# Substitutions in a nanobody directed at a HicB-like antitoxin domain

The surface covered by this nanobody, on a bacterial HicB-like antitoxin domain-containing protein, combines hydrophobic strand residues, exposed backbone and several acidic side chains. All structures and outcomes described here are model predictions, and none comes from an experiment.

Target sequence: MKTFGRIYRAIVEPDDPKGFVAILPAIPGLVAHGDSEETAVGLLRELLRNRLVQLEGAGQSLPEDNIQIVWDEEDEEAGAKLITVEV

Starting nanobody: QVQLVESGGGLVQAGGSLRLSCTASGRTFGIVAMAWFRQAPGKEREFLATVKWNLNITYYMDSVKGRFTISRDKGKNTVYLQMDSLKPEDTAVYYCTALSKERPDGLYWGQGTQVTVSS

Predicted complex (target, then binder):
Amino acid sequence: MKTFGRIYRAIVEPDDPKGFVAILPAIPGLVAHGDSEETAVGLLRELLRNRLVQLEGAGQSLPEDNIQIVWDEEDEEAGAKLITVEV
Amino acid sequence: QVQLVESGGGLVQAGGSLRLSCTASGRTFGIVAMAWFRQAPGKEREFLATVKWNLNITYYMDSVKGRFTISRDKGKNTVYLQMDSLKPEDTAVYYCTALSKERPDGLYWGQGTQVTVSS
Repeated sequence: MKTFGRIYRAIVEPDDPKGFVAILPAIPGLVAHGDSEETAVGLLRELLRNRLVQLEGAGQSLPEDNIQIVWDEEDEEAGAKLITVEV
Repeated sequence: QVQLVESGGGLVQAGGSLRLSCTASGRTFGIVAMAWFRQAPGKEREFLATVKWNLNITYYMDSVKGRFTISRDKGKNTVYLQMDSLKPEDTAVYYCTALSKERPDGLYWGQGTQVTVSS
């Protein structure tokens, strides 16, 4: 399994009507969903790995996580979490 | 299966403001976030800002934080980009995008709207 030595932040939140959705602010276009936070994050990690393999294969720079996130107490009370994903 | 229509682009003087709008239609129930990108002549597309659809979480590239504000109106399926203190280097085609559960490795894109900032 290829590793990149990189850490990206992910936002995980409950989905309507059920389940969880996970996205990466630094890599627009990736979204995963699953029955649990763990499943959604696991799927997101695989999408991230695949995207990084594609970028390296095309000779492109890997994105930096330099995103400014606006986050407040109401978001946490609604069940949103900011986590890190290592690849 | 998601259509995005941008409006609000145009010519504006440096230091001015402009508000872009983008309305989503079609299979919009799967949208989890909407975002804006731009592409200046001779440059690659650049991410600017995203707003989450269910929760009002926003995030921005450092270069536009404080000058640009993203917002949304869920009832109208519309996302906005308020651009203040505009500079000639903000001249670009601005693209609305939508991130949908129905397209987990890709974005829906609008056709783009031109913004030109004159000195």

Numbering is sequential along each chain and follows no antibody scheme. Changed residues belong to the binder, and their contact partners to the target. Each variant is made from, and compared with, the best design so far, called the template.

(1) Ser100→Thr/Lys101→Arg/Gly106→Ile alters CDR3, where Ser100 grazes Val31, Lys101 pairs with Asp15 and lies against His33, and Gly106 shares a backbone hydrogen bond with Gly29. The variant ranks far lower. Arg101 keeps the salt bridge, but the backbone bonds to target Gly29 and Val31 disappear, suggesting that the loop is displaced.

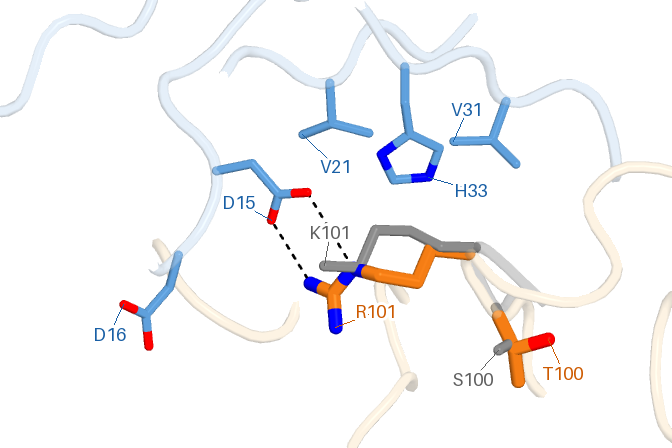
Lys101→Arg and Ser100→Thr near target Asp15, Val31 and His33, with old side chains gray, new ones orange and target residues blue. Each close-up shows one of several predicted models, with close polar atoms joined by dashes; the discussion ignores those that don't recur across predictions.

(2) Asn54→Ser/Leu99→Val/Lys101→Phe changes a CDR2 residue lightly touching Glu13, a CDR3 leucine contacting Ile23 and Gly29 through Val31, and the partner of Asp15. The modelled interface deteriorates. Phe101 finds contacts around Val21, but Val99 reaches less of the surface. The salt bridges to target Asp15 and Arg51 are also lost, which may outweigh the new packing.

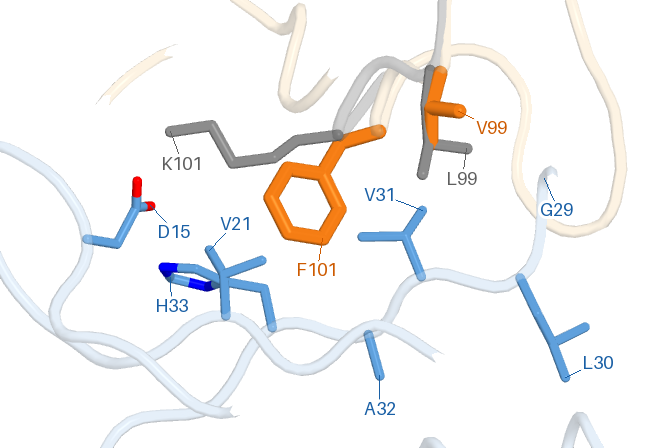
Lys101→Phe and Leu99→Val with target Asp15, Val21, Val31 and His33.

(3) Leu107→Ile moves the branch point of a CDR3 side chain resting on Pro28 and Gly29. The variant underperforms in silico. Isoleucine touches the same residues, so the contacts do not explain the difference.

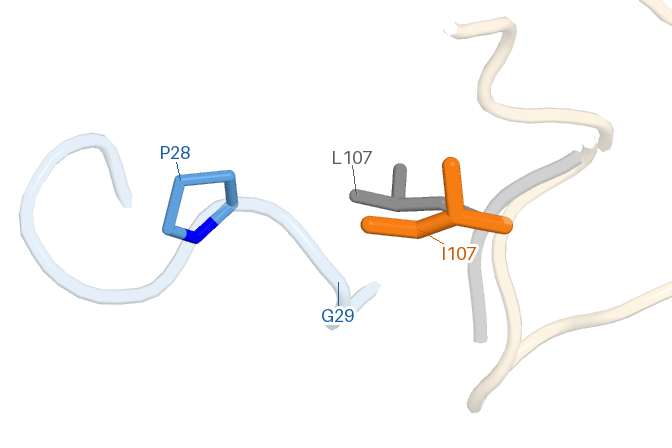
Leu107→Ile beside target Pro28 and Gly29.

(4) Leu99→Gly/Ser100→Asp/Arg103→Tyr replaces the leucine spanning Ile23 and Gly29 through Val31, along with two CDR3 residues that only brush Val31. The ranking is essentially unchanged, and the template is kept. Gly99 gives up nearly all the leucine's packing, so either that packing is dispensable or the other changes compensate.

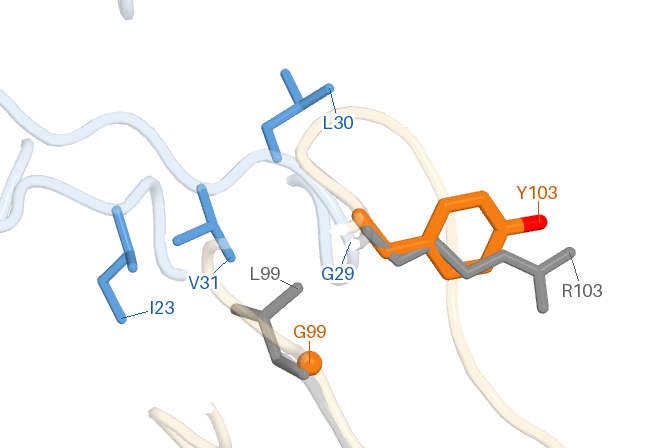
Leu99→Gly and Arg103→Tyr with target Ile23, Gly29, Leu30 and Val31.

(5) Gly106→Ile, now alone, adds a side chain where the CDR3 backbone bonds to Gly29. The predicted effect is negative. That bond is lost, as is the contact of binder Lys101 with His33. A β-branched residue probably cannot adopt the close approach that glycine allows.

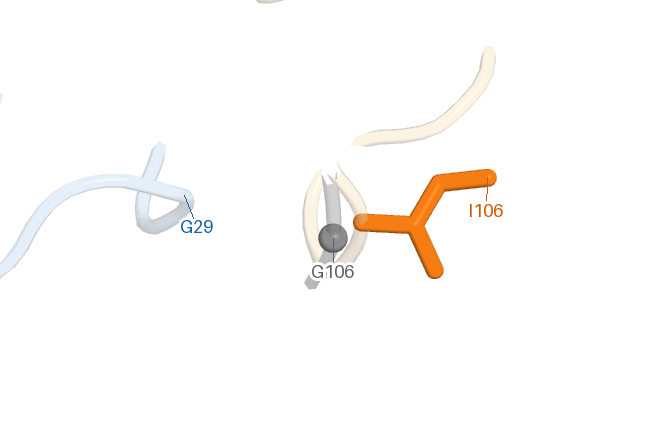
Gly106→Ile next to target Gly29.

(6) Ile57→Lys places a charge at a CDR2 position lying against Ile11, Trp71 and Asp75. It is expected to reduce affinity sharply. Lys57 forms salt bridges with Asp72 and Asp75 but leaves Ile11 and Trp71, and binder Thr58 loses its backbone bond to Val70. Charge pairing apparently cannot replace the nonpolar fit.

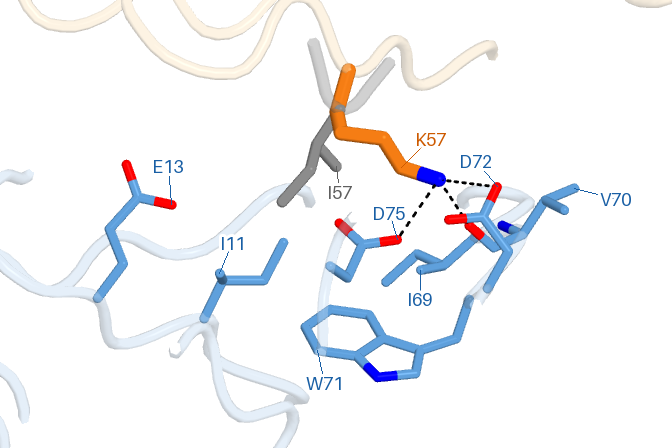
Ile57→Lys among target Ile11, Val70, Trp71, Asp72 and Asp75.

(7) Val32→Tyr enlarges a CDR1 residue in contact with Val21. The variant ranks lower. Tyr32 hydrogen-bonds to Asp15 and reaches Val31, while binder Lys101 and Leu99 lose packing, so the ring may be crowding CDR3.

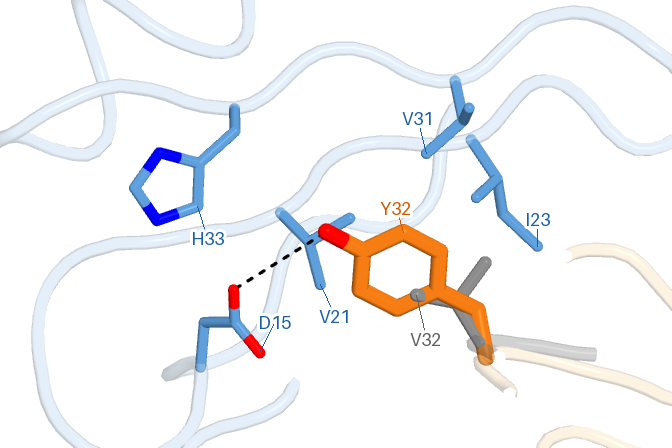
Val32→Tyr with target Asp15, Val21 and Val31.

(8) Leu107→Tyr puts an aromatic ring at the position covering Pro28 and Gly29. The modelled interface deteriorates. Both contacts persist and a hydrogen bond to the Gly29 backbone is added, leaving the decline unexplained.

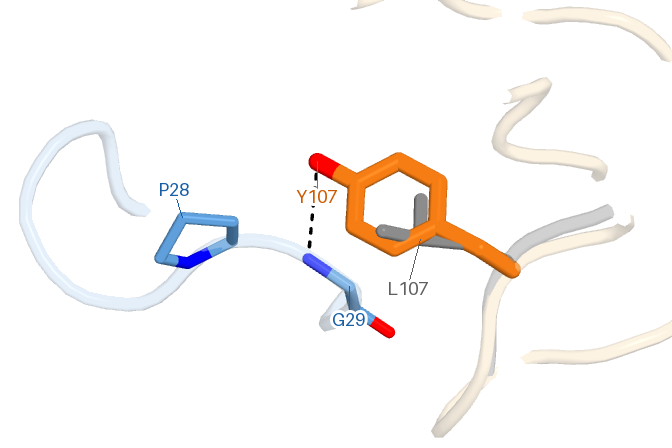
Leu107→Tyr beside target Pro28 and Gly29.

(9) Asn56→Lys/Ile57→Arg/Thr58→Tyr rewrites a CDR2 stretch in which Asn56 grazes Asp75, Ile57 meets Ile11, Trp71 and Asp75, and Thr58 pairs with the Val70 backbone. The variant underperforms badly in silico. Arg57 retains the packing and adds salt bridges to Glu13 and Asp75, but binder Leu55, Tyr60 and Asp62 each lose an interaction. The bulkier segment may shift its neighbours.

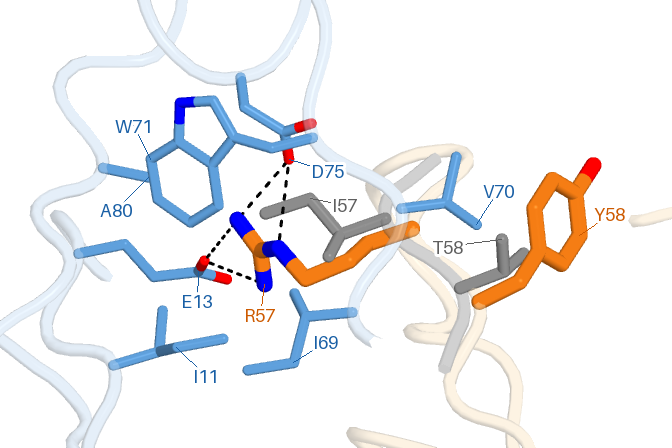
Ile57→Arg and Thr58→Tyr near target Ile11, Glu13, Val70, Trp71 and Asp75.

(10) Phe29→Ser/Leu55→Gly/Arg103→Tyr changes a CDR1 residue with no stable partner, a CDR2 leucine against Glu13, Ala78 and Ala80, and an arginine skimming Gly29 and Val31. The variant ranks higher and becomes the template. The leucine's packing is gone, but binder Asn56 now hydrogen-bonds to Asp72, Glu74 and Asp75. Glycine may let the loop turn toward them, although no change is tested separately.

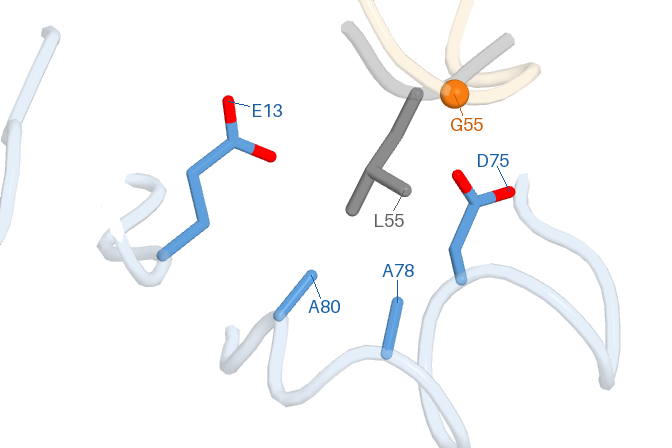
Leu55→Gly with target Glu13, Asp75, Ala78 and Ala80.

(11) Lys52→Arg exchanges a CDR2 residue that pairs with Glu13 and touches Ile23. The change is expected to enhance affinity and is carried forward. Arg52 forms salt bridges with both Glu13 and Asp75, while binder Asn56 releases its bonds to Asp72 and Glu74. The broader guanidinium group plausibly helps by spanning the two acids.

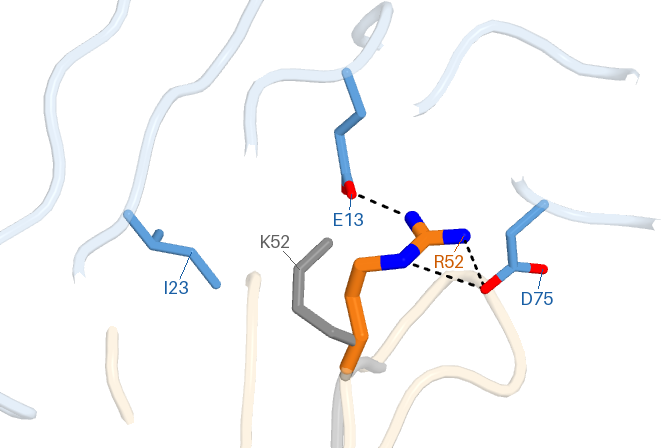
Lys52→Arg with target Glu13, Ile23 and Asp75.

(12) Tyr59→Gln replaces a CDR2 ring seated among Ile11, Ile23, Pro25, Ile67 and Ile69. The predicted effect is strongly negative. Gln59 no longer reaches Ile11 or Ile23, and a slimmer, polar side chain probably covers this hydrophobic patch poorly.

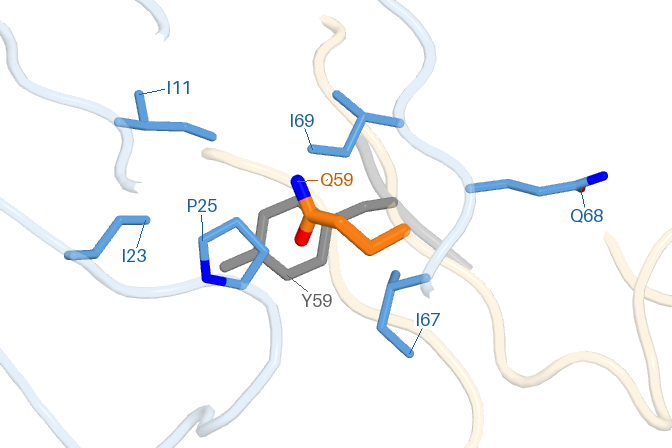
Tyr59→Gln among target Ile11, Ile23, Pro25, Ile67 and Ile69.

(13) Arg52→Tyr/Lys101→Glu/Asp105→Pro alters residues that form salt bridges: Arg52 with Glu13 and Asp75, Lys101 with Asp15, and Asp105 of CDR3 with Arg51. The variant ranks far lower. It cannot be placed reliably on the target, so its contacts are unknown. Removing these pairs and bringing an acid toward Asp15 are plausible causes.

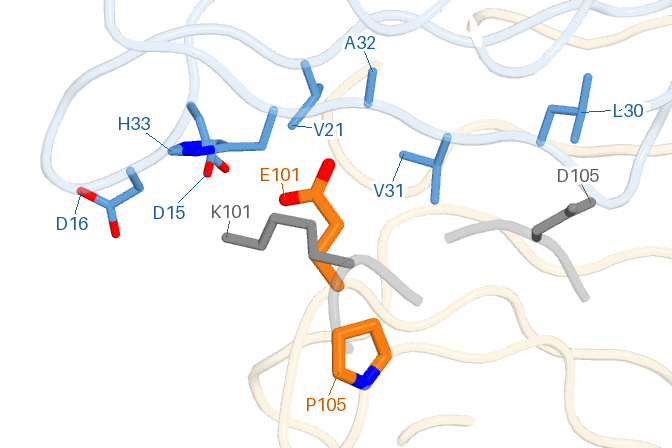
Lys101→Glu and Asp105→Pro, laid onto the template's pose, near target Asp15, Leu30 and His33.

(14) Arg52→Met/Gly55→Leu/Tyr103→Leu replaces the partner of Glu13 and Asp75, a glycine just reaching Asp75, and a tyrosine skimming Gly29 and Val31. The modelled interface improves, making this the template. Met52 lies against Glu13 and Ile23, Leu55 regains Glu13, Ala78 and Ala80, and binder Asn54 bonds to the Pro14 backbone. Together these appear to outweigh the lost salt bridges.

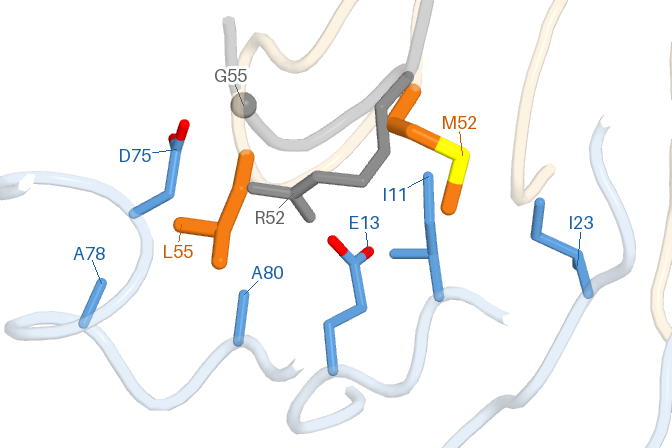
Arg52→Met and Gly55→Leu with target Glu13, Ile23, Ala78 and Ala80.

(15) Met52→Gly/Asn54→Gly/Asp105→Glu removes the side chains meeting Glu13, Ile23 and Pro14, and lengthens the acid that touches Leu30 and pairs with Arg51. The variant underperforms by a wide margin in silico. The glycines make little or no contact, and Glu105 reaches Leu47 but trades its salt bridge for a hydrogen bond. Losses in either loop could be responsible.

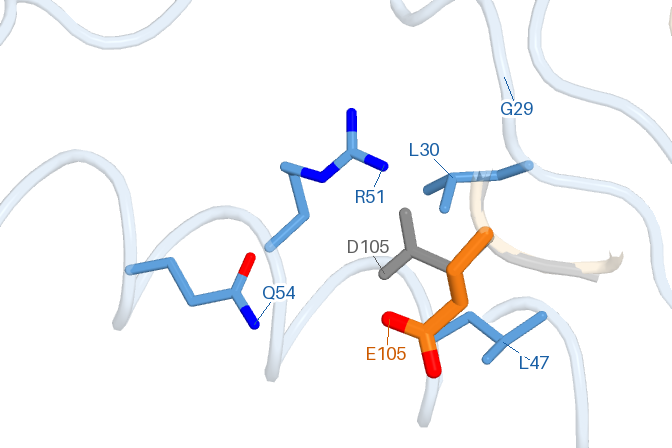
Asp105→Glu near target Leu30, Leu47 and Arg51.

(16) Ile57→Ala/Gly106→Thr/Leu107→His changes the isoleucine against Ile11, Trp71 and Asp75, plus two CDR3 partners of Gly29. The modelled interface deteriorates severely. Ala57 retains only Asp75, and Thr106 loses the backbone bond to Gly29, although His107 makes its own bond there. The losses resemble those of variants 5 and 6, and both probably contribute.

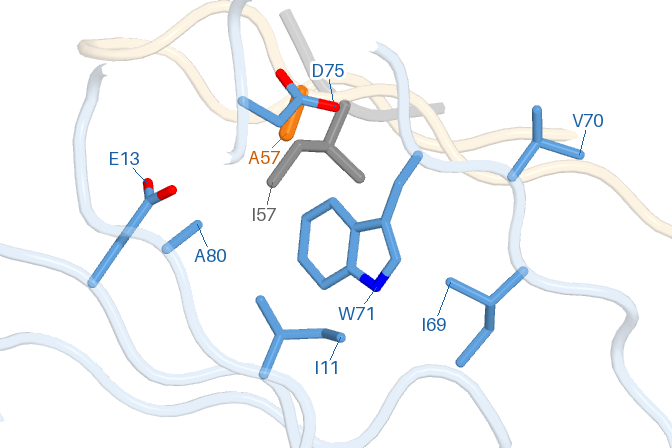
Ile57→Ala with target Ile11, Trp71 and Asp75.

(17) Ile57→Arg/Tyr59→Asn/Ser100→Gln replaces both CDR2 residues covering Ile11 and a serine grazing Val31. A large reduction in affinity is expected. Arg57 again pairs with Glu13 and Asp75, but Asn59 holds only Ile69. As in variant 12, uncovering the hydrophobic patch is a likely cost.

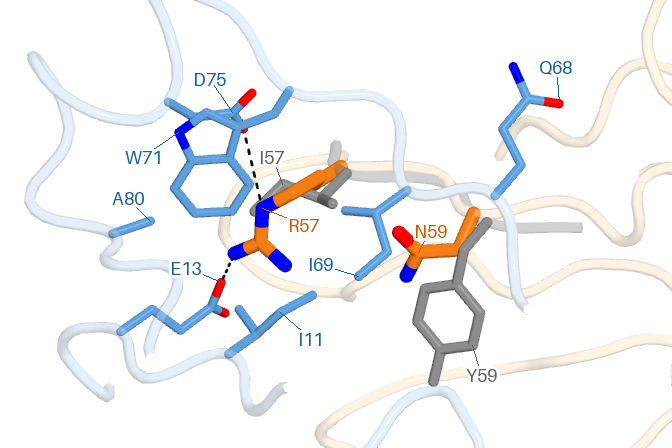
Ile57→Arg and Tyr59→Asn near target Ile11, Glu13, Ile69 and Asp75.

(18) Met52→Lys returns the starting residue to the position contacting Glu13 and Ile23. The variant ranks far lower. Lys52 keeps both contacts and adds a salt bridge to Glu13, so contacts alone do not account for the result. Shielding its charge from water may cost more than the pairing returns.

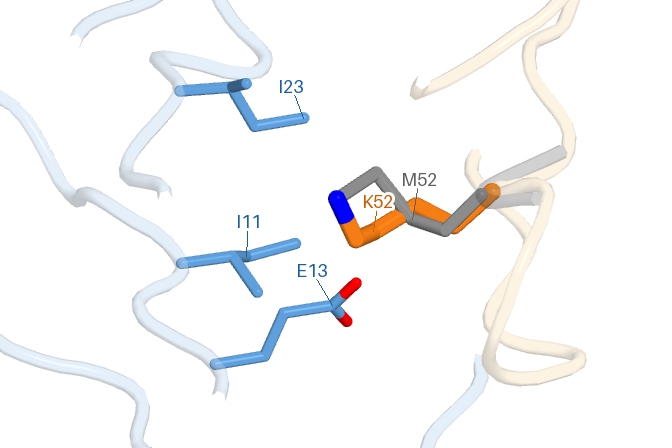
Met52→Lys with target Ile11, Glu13 and Ile23.

The best design is variant 14, which ranks far higher than the start and has a confidently predicted interface. Its net changes are Phe29→Ser/Lys52→Met/Arg103→Leu.

Final nanobody: QVQLVESGGGLVQAGGSLRLSCTASGRTSGIVAMAWFRQAPGKEREFLATVMWNLNITYYMDSVKGRFTISRDKGKNTVYLQMDSLKPEDTAVYYCTALSKELPDGLYWGQGTQVTVSS

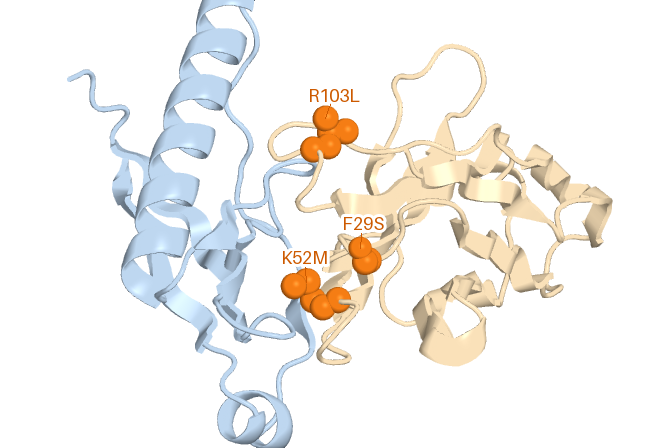
The final complex, with the target pale blue, the binder pale orange and side chains that differ from the start as orange spheres.

The predictions favor a binder whose CDR2 covers the target's hydrophobic strands with an aromatic Tyr59, an aliphatic Ile57 and an uncharged, flexible Met52. Methionine and arginine each outperform lysine at position 52, in different templates, but are never compared with each other alone. Binder Thr58 and Tyr60 support this region through backbone bonds to target Val70 and Gln68.

In CDR3, the predictions favor glycine at 106, for its backbone approach to target Gly29, and leucine at 107. The salt bridges from binder Lys101 to Asp15 and from binder Asp105 to Arg51 seem worth keeping, although neither is tested alone. Binder positions 29, 55 and 103 appear more tolerant. The changes to avoid are lysine at 52, charge or truncation at 57, smaller polar residues at 59, and added bulk at 32 or 106. On this surface, an extra salt bridge or hydrogen bond is not enough to predict a better design.